# A minibinder against an acidobacterial cytidine deaminase

The site on this cytidine deaminase from Acidobacteriota posed an awkward chemical problem. Much of it was loop, with polar backbone groups among a few nonpolar side chains, and a binder covering such a surface has to replace the hydrogen bonds that water would make. All structures here were computed, and every effect on binding is a prediction rather than a measurement.

Target: MKDSGNPAGADRRAGRDRRIGPRRLRDRPGEVDLVSAARRAREFAEATYSRFKVGAAIETADGTVVTGCNIENATYGLTICAERVAMFKALSEGHRMFTRIAIVADTESPTPPCGACRQILWEFGGNLEIVLANLQEETGTHQLKNLLPLPFDARLL

Starting binder, 88 residues: RDVLKELANYDFKSPEEVYEFIVDFLKEYGYSKDKEYVLKVAKRILLELDNKDDEEKVKKYGKKILDLFKKYGISKEYKLYIERKFLQ

The binder met the site mainly with two helices. Helix 3 ran from the target's R96 and M97 toward W122 and N127, with the following loop reaching K145. Helix 5 lay across the target's A61, D62 and M97 to T99. Each trial made substitutions in the working design, the best binder so far, and was compared with it.

## Helices 3 and 5 and their surroundings

Trial 1, K43M with L80M, was predicted to bind far worse, and no reliable pose emerged. K43 in helix 3 had hydrogen-bonded to the backbone of the target's R96 and F124 while resting on M97. Methionine has no ammonium group to offer backbone carbonyls, a plausible cause, although L80 in helix 5, which had covered the target's A61 and D62, changed too.

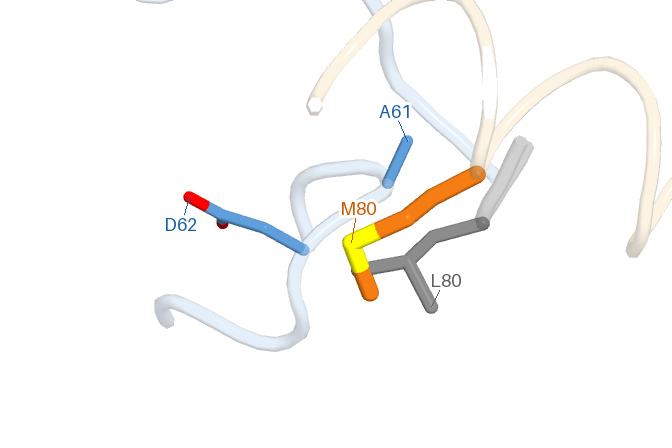
L80M beside the target's A61 and D62, with the old side chain gray, the new one orange and target residues blue. The close-ups each come from a single predicted structure, whose polar contacts are dashed; the text goes by what most predictions agree on, which may be fewer bonds.

In trial 2, V18I, K76E and Q88V improved predicted binding and entered the working design. None of these positions, in helix 2, helix 5 and the tail, touched the target steadily before or after. However, the binder's E77 gained contacts with the target's H95 and R96, including a hydrogen bond to the R96 backbone, while the binder's D50 lost its bond to N127. Reversing the charge at 76 may have helped settle its neighbour.

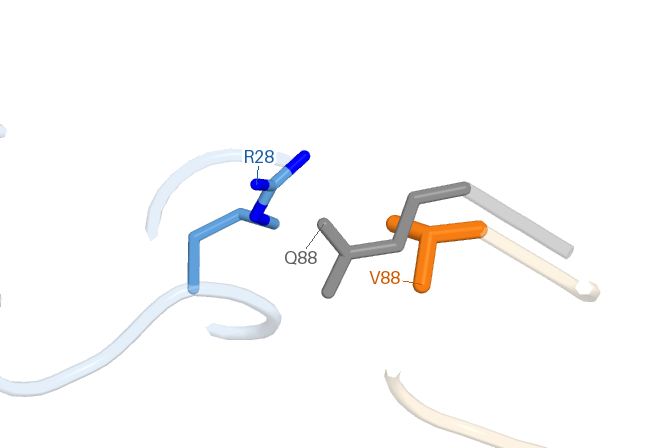
Q88V near the target's R28.

Trial 3 combined L47A and E77D and was predicted to bind much worse, with no dependable pose. L47 in helix 3 had lain against the target's G126, and E77 had bonded to the backbone of R96 and M97. Alanine probably left a gap over the glycine, and aspartate, though still acidic, may have fallen short of the loop.

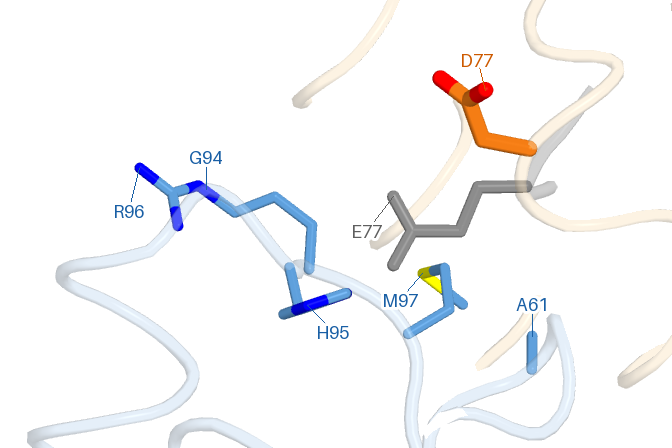
E77D laid onto the earlier pose, with the target's A61 and G94 to M97.

Y78G and V88W, in trial 4, also gave far worse predicted binding and an uncertain placement. The binder's Y78 had rested on the target's M97, whereas V88 had no steady partner. Glycine removes that aromatic surface and tends to weaken helices, though the bulky tryptophan could have contributed.

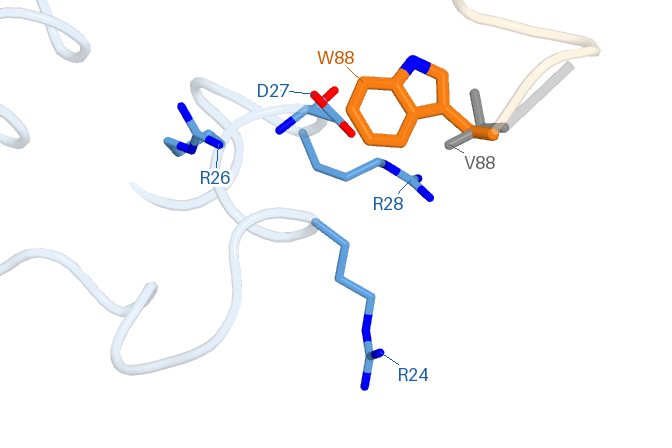
V88W laid onto the earlier pose, near the target's R24, R26, D27 and R28.

With Y10M and L80K, trial 5 was predicted to bind about as well, and the working design stayed. Binder loop position 10 only grazed the target's R155 either way. K80 kept contact with the target's D62 but not A61, which the binder's R84 also left. Lysine's long stem and positive tip may make it a tolerable neighbour for an aspartate.

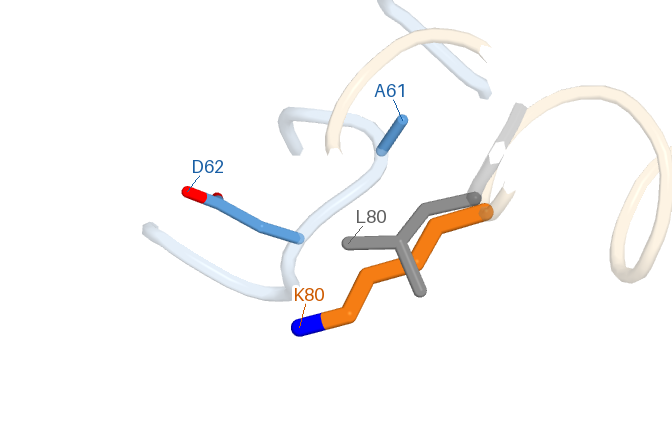
L80K beside the target's A61 and D62.

## The charged side chains and the loop after helix 3

Trial 6 brought K43M, D53N and R84H, and predicted binding was far worse, without a credible pose. Besides the backbone bonds of K43, the substitutions removed the charge with which the binder's D53 paired with the target's K145, and shortened helix 5 residue 84, which had touched A61. Their effects could not be separated.

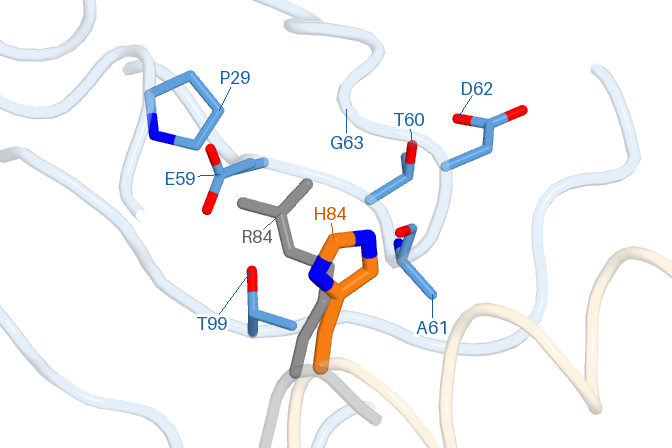
R84H laid onto the earlier pose, with the target's E59 to G63 and T99.

E77R, L80M and R84E made trial 7 bind much worse in the prediction, again with no trustworthy pose. Two charges on helix 5 were reversed. Arginine at 77 could not accept hydrogen bonds from the target's R96 and M97 backbone, and glutamate at 84 may have been unwelcome near the target's acidic E59 and D62.

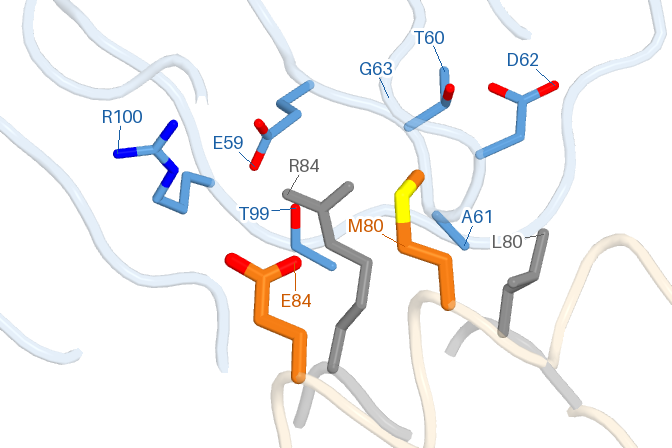
R84E and L80M laid onto the earlier pose, with the target's E59 to G63, T99 and R100.

Trial 8, D53N with E77R, was predicted to bind worse. The binder's N53 replaced the salt bridge to the target's K145 with a hydrogen bond, and R77 merely brushed R96 and M97. The binder's D50 regained its bond to N127, but R84 left A61. The two acids apparently offered something their replacements could not.

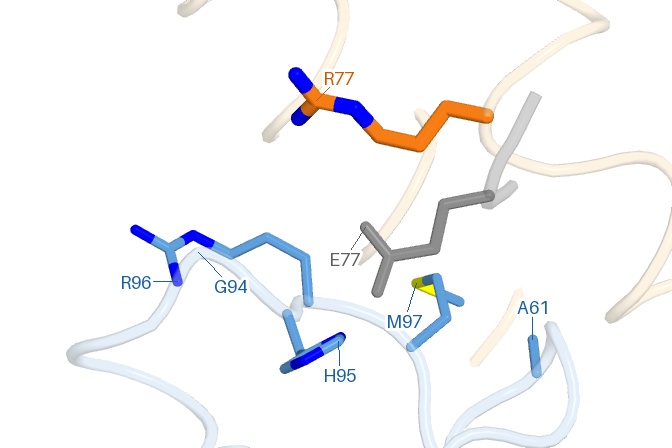
E77R beside the target's A61 and G94 to M97.

Trial 9 introduced A42L and K52F, was predicted to bind better, and became the working design. Position 42 in helix 3 had no steady target contact, and loop position 52 only skimmed the target's K145, before and after. The binder's D50 now touched and hydrogen-bonded to the target's N127, while its L46 eased off M97. The larger nonpolar groups may have adjusted how helix 3 sat.

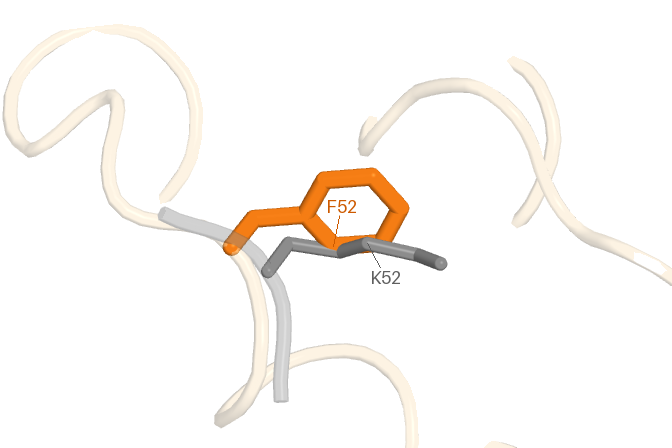
K52F, with no target residue close enough to be drawn.

## Helix 5 and the target's M97 loop

For R44Q and E77L in trial 10, the prediction was far worse binding. Helix 3 position 44 lost only a glancing contact with the target's A154. L77 lay against the target's A61, D62 and M97 but gave up both backbone hydrogen bonds; the pose shifted and the binder's Y81 left F98. Nonpolar contact seemed a poor exchange for those bonds.

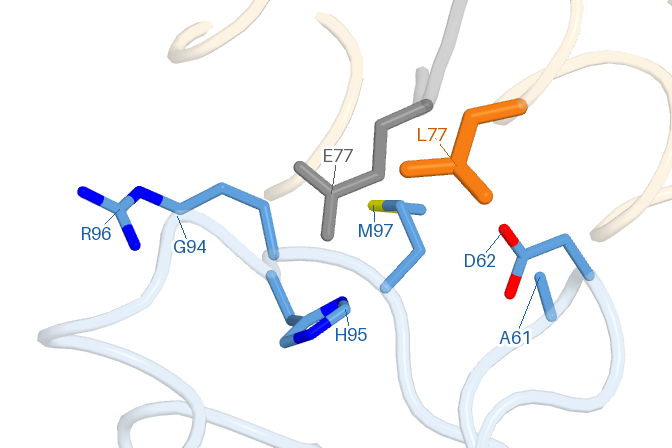
E77L beside the target's A61, D62 and G94 to M97.

K79I and F86L, in trial 11, gave better predicted binding and were carried forward. Neither helix 5 position contacted the target steadily in either form, but the binder's K85 gained a contact with the target's L128. The benefit was presumably indirect, and the contacts explained little more.

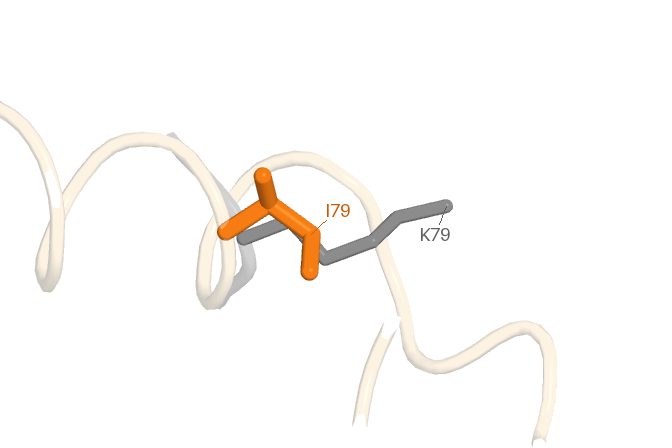
K79I, with no target residue close enough to be drawn.

Trial 12 paired K43P with E77Y and was predicted to bind far worse. Y77 still bonded to the target's R96 and M97 backbone, but P43 only rested on those residues, losing the lysine's hydrogen bonds. Proline also strains a helix, which may explain the rearranged helix 3 contacts: the binder's L47 moved from G126 to F124, and its N51 let go of W122 and K145.

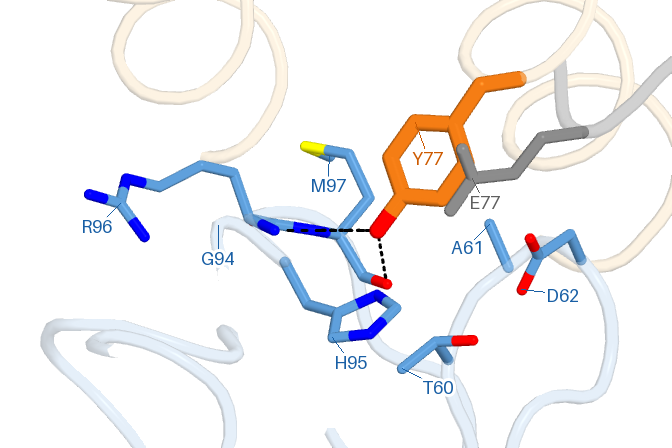
E77Y beside the target's T60 to D62 and G94 to M97.

The modelled binding of trial 13, E77Q with L80V, was likewise much worse. Q77 bonded to the backbone of the target's G94, R96 and M97 but lacked glutamate's charge and close packing. The shorter V80 touched the target's A61 without reaching D62, and the binder's K85 lost L128. Hydrogen bonds at 77 were evidently not enough to sustain this pair.

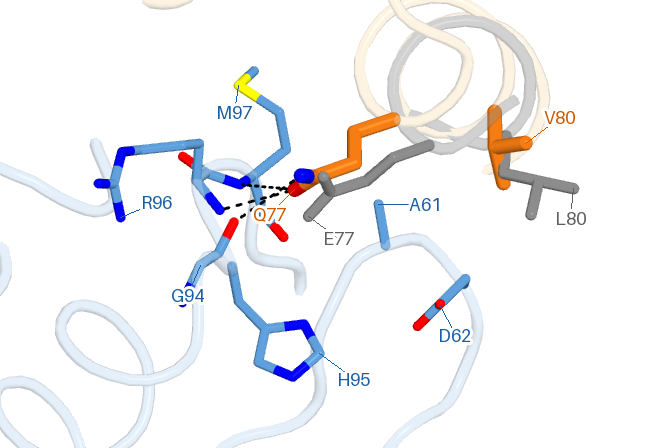
E77Q and L80V with the target's A61, D62 and G94 to M97.

## Helix 3 over the target's glycines

In trial 14, L47K and K63E were predicted to make binding far worse. Position 63 in helix 4 stayed clear of the target. L47 had covered the target's G125 and G126; lysine kept only G126 and bonded to the backbone of W122 and E123. The pose moved, and the binder's N51 and K85 lost their packing on W122 and L128. The new bonds may have pulled the binder out of register.

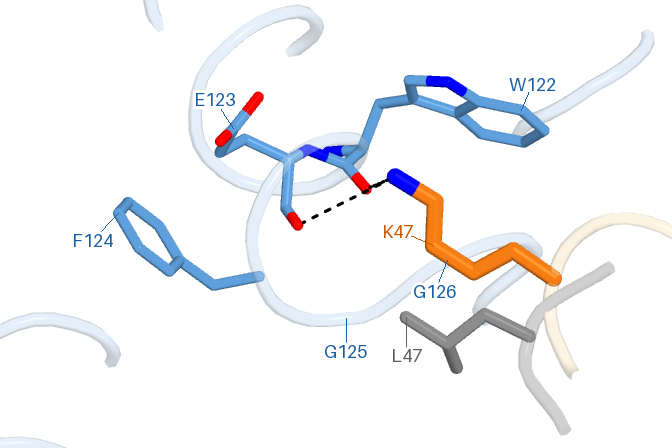
L47K against the target's W122 to G126.

Trial 15, L39R with L47M, was predicted to bind worse. Position 39 in helix 3 had no steady contact, and M47 still covered both target glycines. The target's R155 gained a salt bridge with the binder's E48 but also came near its like-charged R44. That repulsion, or methionine's flexibility, may have mattered; the contacts did not decide it.

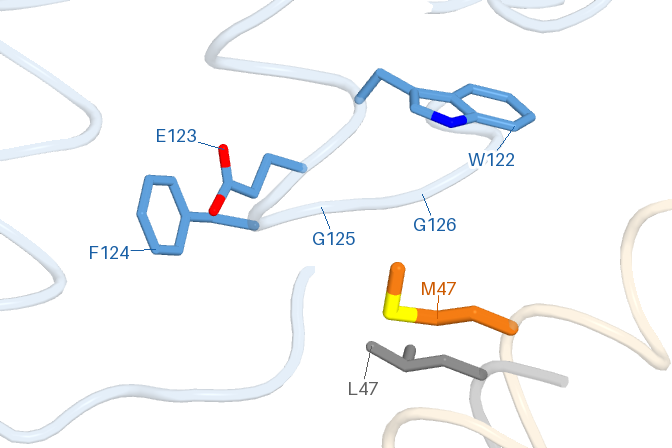
L47M against the target's W122 to G126.

## The flanks near K145 and A61

N51Q, D53Y and R84M together gave trial 16 worse predicted binding. At the end of helix 3, Q51 stayed on the target's W122 but lost the hydrogen bond to K145. Y53 traded the salt bridge for packing on K145 and a bond to the target's N146. M84 could not keep arginine's bond to the target's A61 backbone and met R28 in a shifted pose. The new contacts apparently did not repay the polar ones lost.

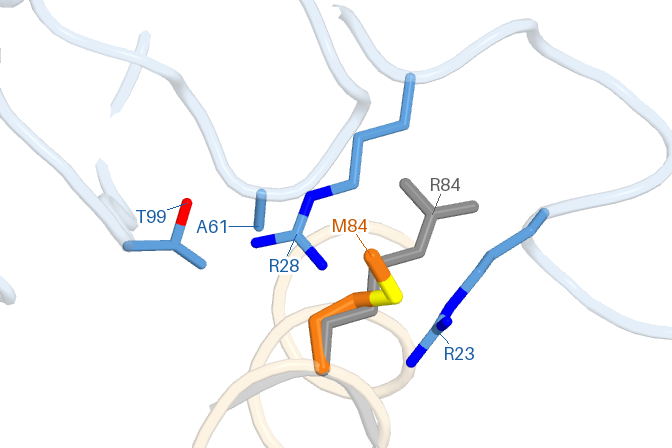
R84M with the old binder laid onto the new pose, near the target's R23, R28, A61 and T99.

Trial 17, L46F with R84Q, was predicted to bind far worse and could not be placed with confidence. The binder's L46 had only brushed the target's M97, and a phenyl ring may have crowded that spot. Glutamine at 84 lacked the reach and charge of the arginine that had bonded to the target's A61.

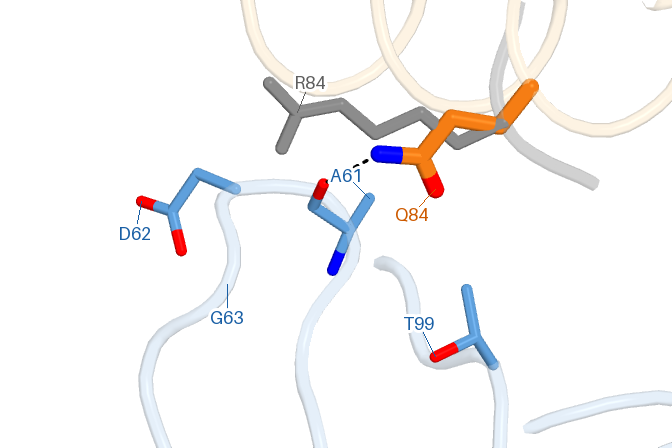
Position 84, changed by R84Q, with the target's A61, D62, G63 and T99.

With K43R and R84Y, trial 18 was predicted to bind much worse. R43 kept the backbone bonds to the target's R96 and F124 and added packing, while Y84 left A61 for T99 and a bond to E129. The pose shifted, taking the binder's L47 off G125 and its N51 off W122 and K145. Either bulkier group could have displaced it.

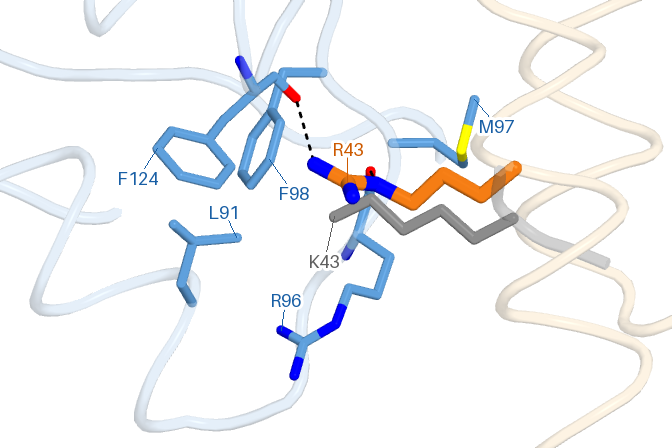
K43R with the target's L91, R96 to F98 and F124.

## The whole interface

The best design came from trial 11 and carried V18I, A42L, K52F, K76E, K79I, F86L and Q88V. It was predicted to bind far better than the starting binder, with a confidently modelled interface.

Final binder: RDVLKELANYDFKSPEEIYEFIVDFLKEYGYSKDKEYVLKVLKRILLELDNFDDEEKVKKYGKKILDLFKKYGISEEYILYIERKLLV

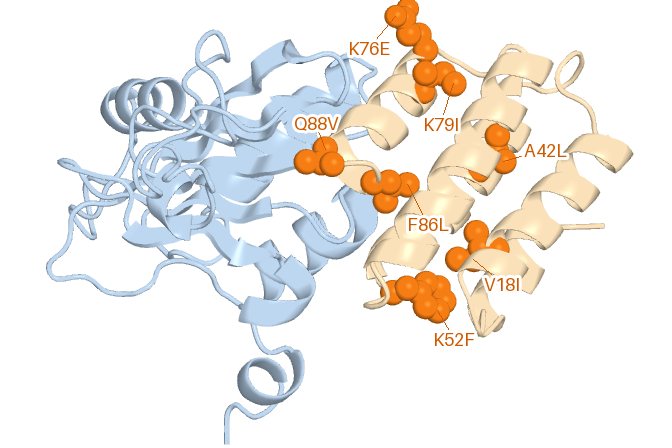
The final complex, with the target pale blue, the binder pale orange and side chains that differ from the start as orange spheres.

The predictions favored keeping the contact residues and varying those around them, since no retained substitution touched the target steadily. Because substitutions always came together, the preferences at individual positions remain inferences.

At the centre, the models favored lysine at binder position 43 and glutamate at 77 to satisfy the target's backbone at R96, M97 and F124, with aromatic Y78 and Y81 around M97 and F98. Leucine at 47 suited the target's two glycines. On one flank, the binder's D50 met N127, N51 met W122 and K145, and an acid at 53 paired with K145. On the other, leucine or lysine at 80 lay beside the target's D62, arginine at 84 reached the A61 backbone, and K85 met T99, N127, L128 and Q143.

The predictions argued against removing or reversing the charges at 43, 53, 77 and 84, shrinking 47 or 78, or placing a charge at 47. Even conservative replacements at 43, 47 and 77 appeared only in designs predicted to bind worse, suggesting that this site asks for the right length and shape as well as the right chemistry.